# Designing a minibinder against a DUF2946 domain

The target, a DUF2946 domain-containing protein from unclassified Betaproteobacteria, presents a site that mixes tryptophans, prolines and aliphatic side chains with polar amides and exposed backbone. A binder has to cover the nonpolar patches while supplying partners for the polar groups it shields from water.

Target sequence: MDEAVRRALARWPGVPAVYGWLALDRRGEWRLRNPASGAFERIGNAALRAVIARNYAADARGAWYFQNGPQRVYARLESTPLVYRRDGDAFRDHCGRLAGSIRGAWVDAPGALYLAGVHGVGVLDDRDLQAVSALLEDRHGAGLDAGFDWAALAPGEVWLRVAAARRIALGPVARDALEAQFGFVSEPTA

Starting 65-residue minibinder: MTKAERLRELLDEAYKNGNISEDEYLWYVEVLEEDDEFRRFNFYALGERLPNMKDKFEKVFEDDD

All structures and effects on binding here are computed, judged from a model of the interface rather than measured. Each design is built on the current lead, the best design so far, and compared with it.

## Design 1: F38V and E48P

What happens when Phe38 becomes valine and Glu48 becomes proline, both in the binder's third helix?

Result: The pair is expected to reduce affinity. Phe38 rests against the target's Leu48 and Asn68, whereas valine makes no lasting contact. Proline still touches the target's Trp21 but gives up glutamate's hydrogen bond to it and salt bridge with Arg33. Proline also tends to disrupt helices, though either mutation could be responsible. The starting design remains the lead.

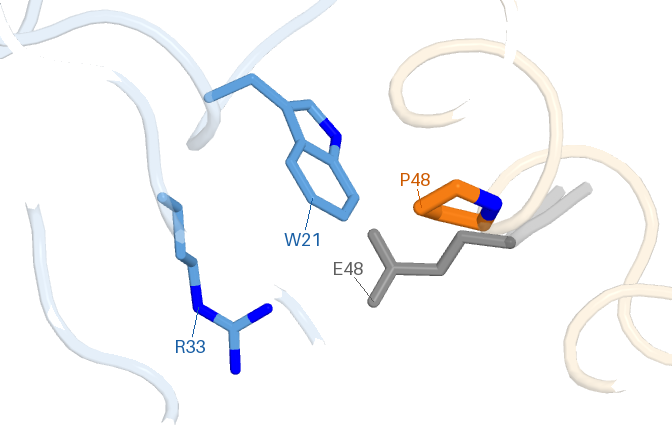
E48P beside the target's Trp21 and Arg33, with the old side chain in gray, the new one in orange and target residues in blue. Each close-up shows one of several predicted models, with close polar atoms joined by dashes; the text goes by what most predictions agree on, which may be fewer bonds.

## Design 2: E30D

Does shortening Glu30, in the binder's second helix, matter?

Result: This design is predicted to bind more weakly and is set aside. Both acids lie against the target's Trp12, so the contacts offer no clear explanation. Aspartate's lower helix propensity may contribute.

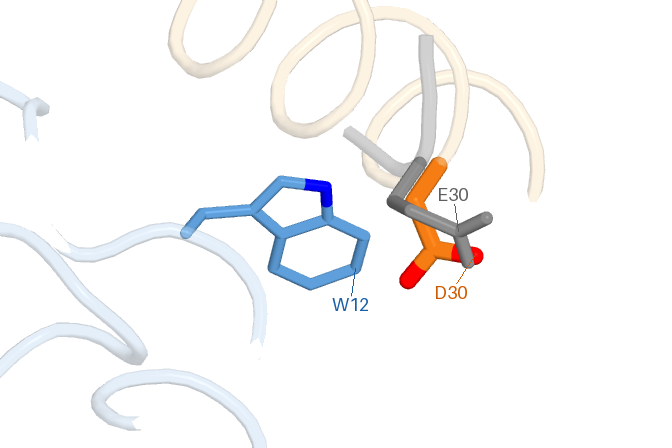
E30D next to the target's Trp12.

## Design 3: D23M and E48V

Can hydrophobic residues replace Asp23 in the second helix and Glu48 in the third?

Result: The combination is predicted to be severely damaging, and the model finds no reliable binding mode. In the lead, Asp23 touches the target's Trp12 and hydrogen bonds to the Gly14 backbone, while Glu48 engages Trp21 and Arg33. Neither new side chain can reproduce those polar bonds, a plausible cause. The lead is unchanged.

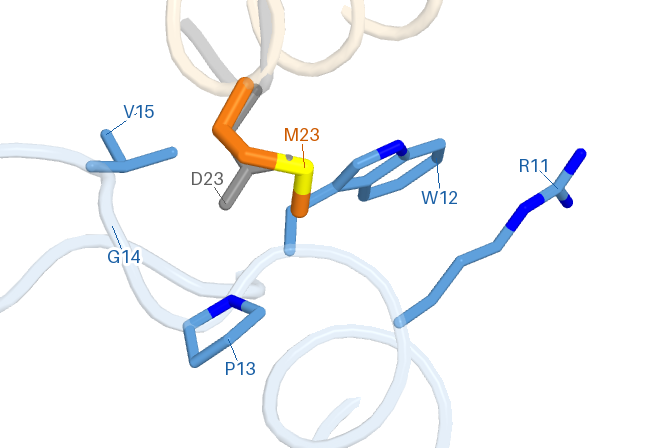
D23M, overlaid on the earlier design's pose, near the target's Trp12 and Gly14.

## Design 4: D23E and E24D

What if these neighboring acids in the second helix trade places?

Result: The swap is expected to reduce affinity sharply, leaving the binder's placement uncertain, and it is dropped. The lead's Asp23 bonds to the target's Gly14 backbone, and its Glu24 leans on Pro16. Net charge is preserved, which suggests that side-chain length matters at one or both positions.

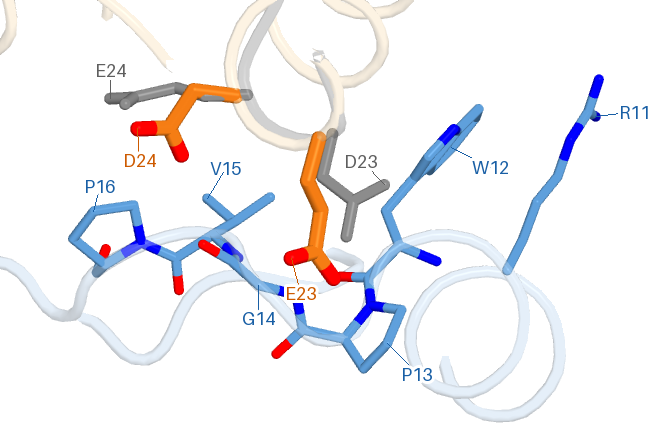
D23E and E24D, overlaid on the earlier design's pose, along the target's loop from Arg11 to Pro16.

## Design 5: F41N

How does asparagine fare in place of Phe41 in the third helix?

Result: Much weaker binding is predicted, with no convincing arrangement of the complex. Phe41 occupies a hydrophobic patch formed by the target's Trp21, Leu32 and Val73. A small amide would probably fill it poorly and shed water without gaining a polar partner. Phe41 stays for now.

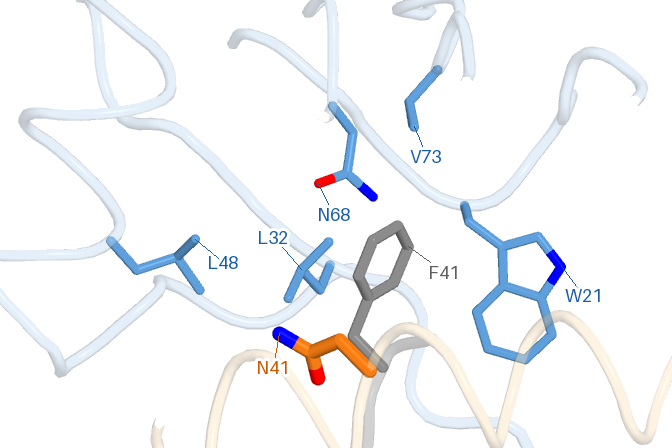
F41N, overlaid on the earlier design's pose, among the target's Trp21, Leu32 and Val73.

## Design 6: D23L and E37L

What do leucines do at position 23 in the second helix and 37 in the third?

Result: Together they are predicted to be highly damaging, and the binder cannot be placed reliably. In the lead, both acids hydrogen bond to target backbone: Asp23 at Gly14, and Glu37 at Gly44 and Asn45. Leucine side chains cannot do this, although the two losses cannot be weighed separately. Neither mutation is kept.

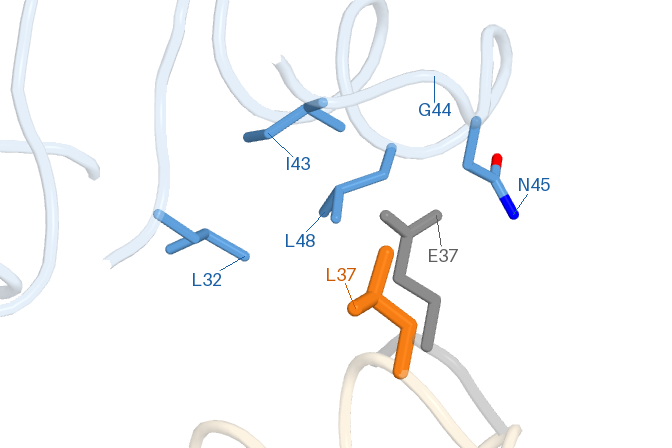
E37L near the target's Gly44, Asn45 and Leu48.

## Design 7: L26I

Can Leu26, in the second helix, be exchanged for its isomer?

Result: Isoleucine is expected to reduce affinity greatly, so leucine stays. Both touch the target's Trp12, but elsewhere the binder's Glu48 loses its hydrogen bond to the target's Trp21. Branching nearer the backbone might shift the helix, yet the contacts do not account for so large an effect.

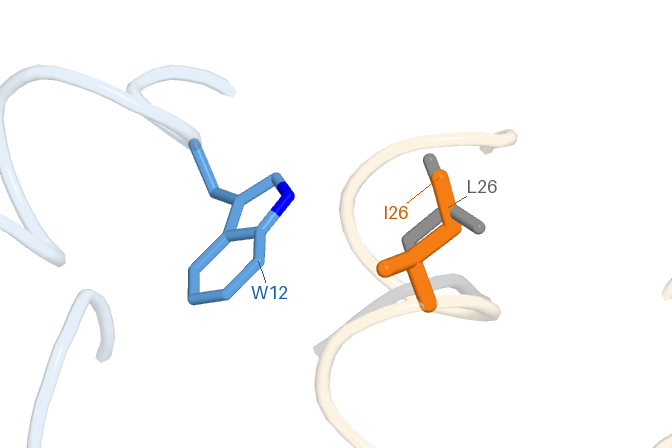
L26I against the target's Trp12.

## Design 8: E58D

What follows from shortening Glu58 in the binder's fourth helix?

Result: Weaker binding is predicted, and the lead stands. Glutamate only grazes the target's Pro35, and aspartate has no consistent contact. The bond between the binder's Glu48 and the target's Trp21 also disappears, so the effect may be partly indirect.

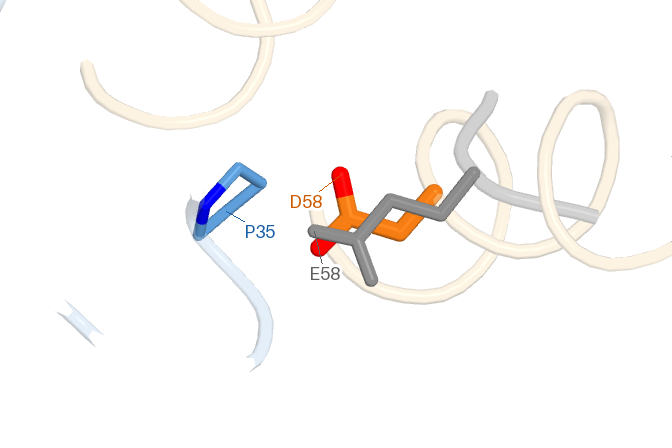
E58D near the target's Pro35.

## Design 9: E37Q

What if Glu37, in the third helix, becomes a neutral amide?

Result: This mutation is predicted to be very damaging, yields no trustworthy complex and is discarded. Glutamine is nearly the same size but replaces an accepting oxygen with a donor. The likely inference is that the target's backbone at Gly44 and Asn45 favors a charged carboxylate, consistent with the design containing E37L.

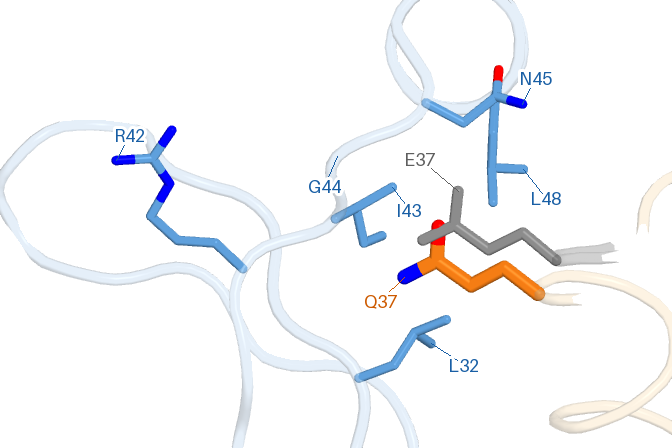
E37Q beside the target's Ile43, Gly44 and Asn45.

## Design 10: D35T

How does threonine compare with Asp35, in the loop between the second and third helices?

Result: D35T is expected to enhance affinity and becomes the current lead. Aspartate hydrogen bonds to the target's Asn45, while threonine merely brushes it, so the contacts do not explain the gain. Removing a negative charge near the binder's Glu37 may help.

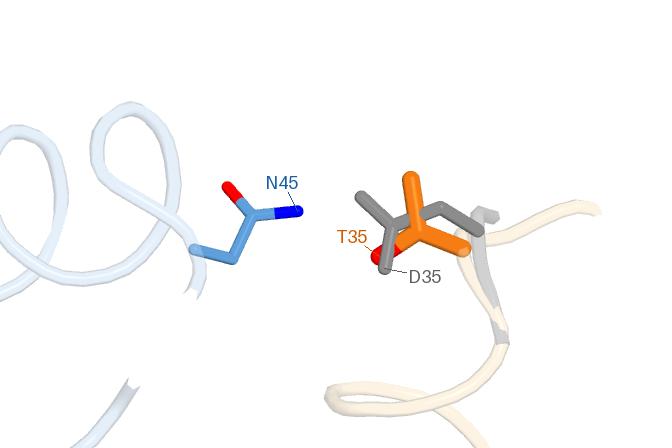
D35T beside the target's Asn45.

## Design 11: E48L

Can leucine stand in for Glu48 in the third helix?

Result: The design is predicted to bind more weakly than the current lead, which stays. Leucine still lies against the target's Trp21 but loses the hydrogen bond to it and the salt bridge with Arg33. The binder's Phe38 and Phe41 gain nonpolar contacts, while its Glu37 loses the bonds to the target's Gly44 and Asn45 backbone. The added packing apparently cannot repay the polar losses.

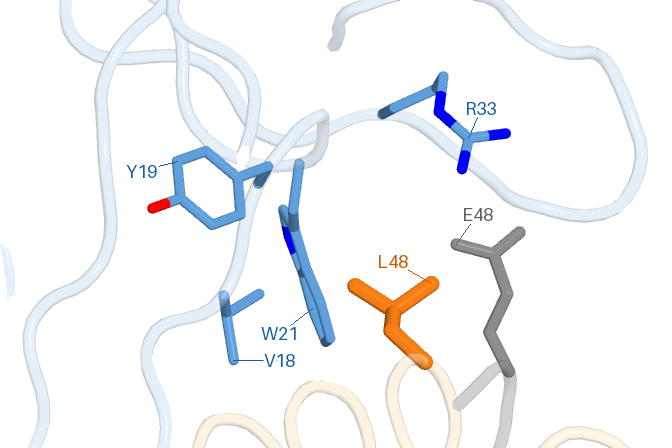
E48L near the target's Trp21 and Arg33.

## Design 12: Y28H

What does histidine do in place of Tyr28 in the second helix?

Result: The mutation is predicted to be advantageous and joins D35T in the current lead. Tyrosine hydrogen bonds to the target's Gln71, whereas histidine has no persistent target contact. That bond seems dispensable, but the contacts leave the benefit unexplained.

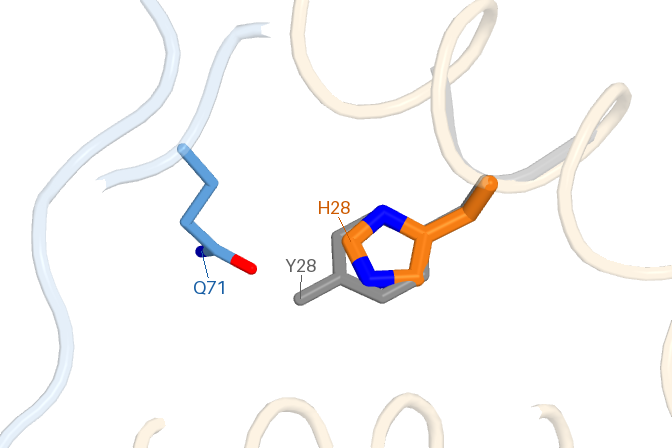
Y28H near the target's Gln71.

## Design 13: F38H and F41L

What happens when Phe38 and Phe41 in the third helix become histidine and leucine?

Result: This design is predicted to bind more tightly, and both mutations are carried forward. His38 retains contact with the target's Leu48 and hydrogen bonds to Asn68, which phenylalanine only touched. Leu41 keeps the Trp21, Leu32 and Val73 patch and reaches the target's Phe66, previously contacted by position 38. The pair plausibly matches polar and nonpolar surfaces better, though neither mutation can be credited alone.

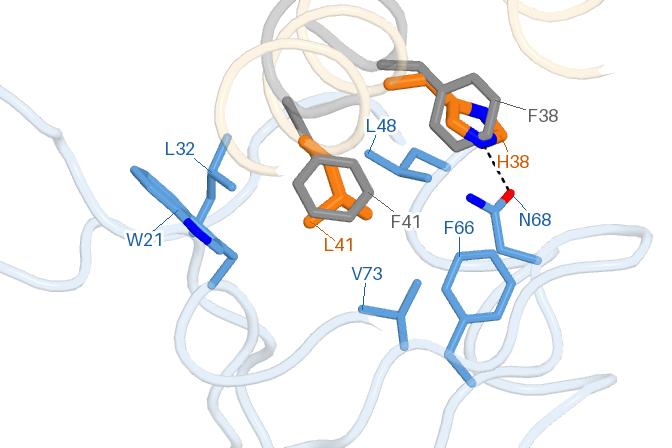
F38H and F41L among the target's Trp21, Leu32, Leu48, Phe66, Asn68 and Val73.

## Design 14: Y44I and R49M

How do isoleucine and methionine fare at Tyr44 and Arg49 in the third helix?

Result: A steep fall in affinity is expected, with no dependable bound structure, so the current lead stays. Tyr44 lies against the target's Trp21 and Pro35, and Arg49 against Pro16. Losing the broad ring, the positive charge or both could be the cause.

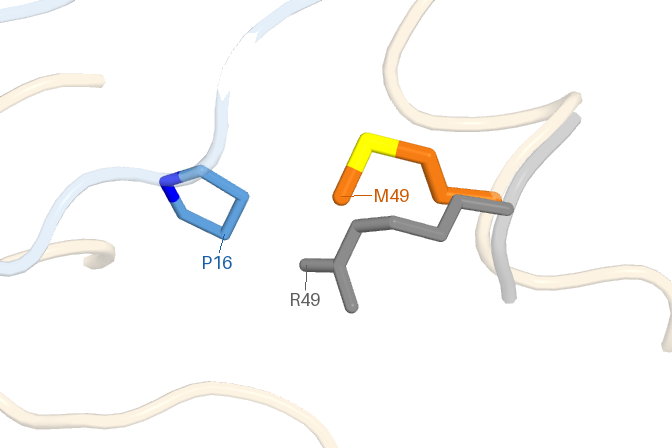
R49M, overlaid on the earlier design's pose, near the target's Pro16.

## Design 15: W27D

What if aspartate replaces Trp27 in the second helix?

Result: W27D is expected to reduce affinity and is not kept. Tryptophan spans the target's Trp12, Val15 and the stretch from Asn68 to Gln71, hydrogen bonding to Gln71. Of these, aspartate reaches only Trp12 and Pro70. New contacts appear elsewhere, but the binder's Asp23 loses its bond to the target's Gly14, suggesting that the large ring helps seat this helix.

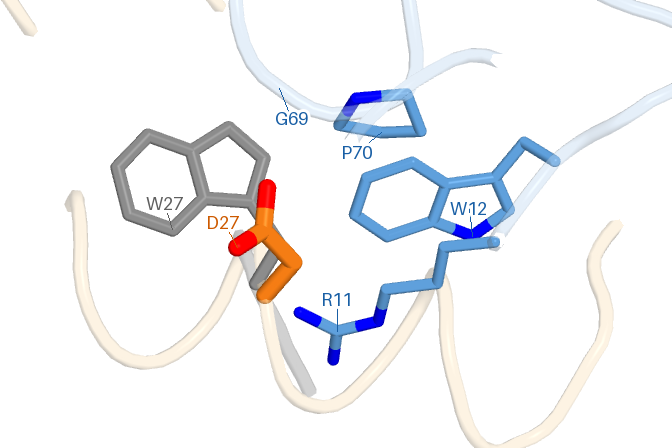
W27D, with the old binder overlaid on the new pose, near the target's Trp12, Gly69 and Pro70.

## The final design

Design 13 is the best overall, carrying Y28H, D35T, F38H and F41L. It is predicted to bind much more tightly than the starting design, with a confidently modelled interface.

Final sequence: MTKAERLRELLDEAYKNGNISEDEYLWHVEVLEETDEHRRLNFYALGERLPNMKDKFEKVFEDDD

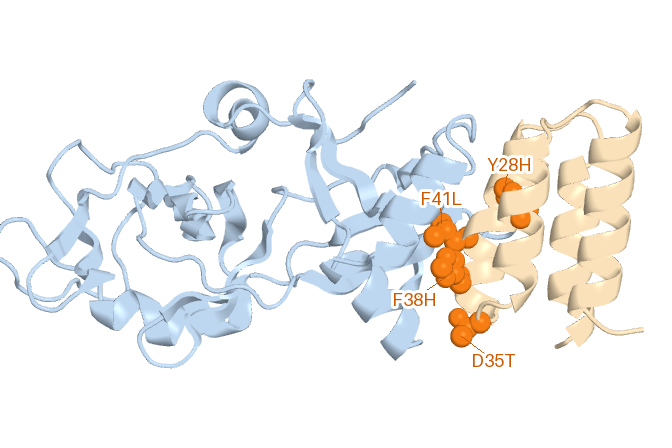
The final complex, with the target in pale blue, the binder in pale orange and side chains that differ from the start as orange spheres.

## What this target wants from a binder

The predictions favor nonpolar packing framed by well-placed acids. Binder position 41 suits a hydrophobic residue against the target's Trp21, Leu32, Phe66 and Val73, with leucine doing best here alongside a histidine at 38 that bonds to the target's Asn68. The binder's Trp27 supplies broad coverage, and its Leu26 and Glu30 are preferred beside the target's Trp12.

The favored polar anchors are the binder's Glu37 for the target's Gly44 and Asn45 backbone, and Glu48 for the target's Trp21 and Arg33. The binder's Asp23, Glu24, Tyr44 and Arg49 also look worth keeping, though they were changed only in pairs. Histidine at 28 and threonine at 35 are favored despite giving up hydrogen bonds.

The predictions argue against neutralizing the anchoring acids, putting small polar residues at 27 or 41, and assuming that conservative mutations such as L26I, E30D or E58D are harmless.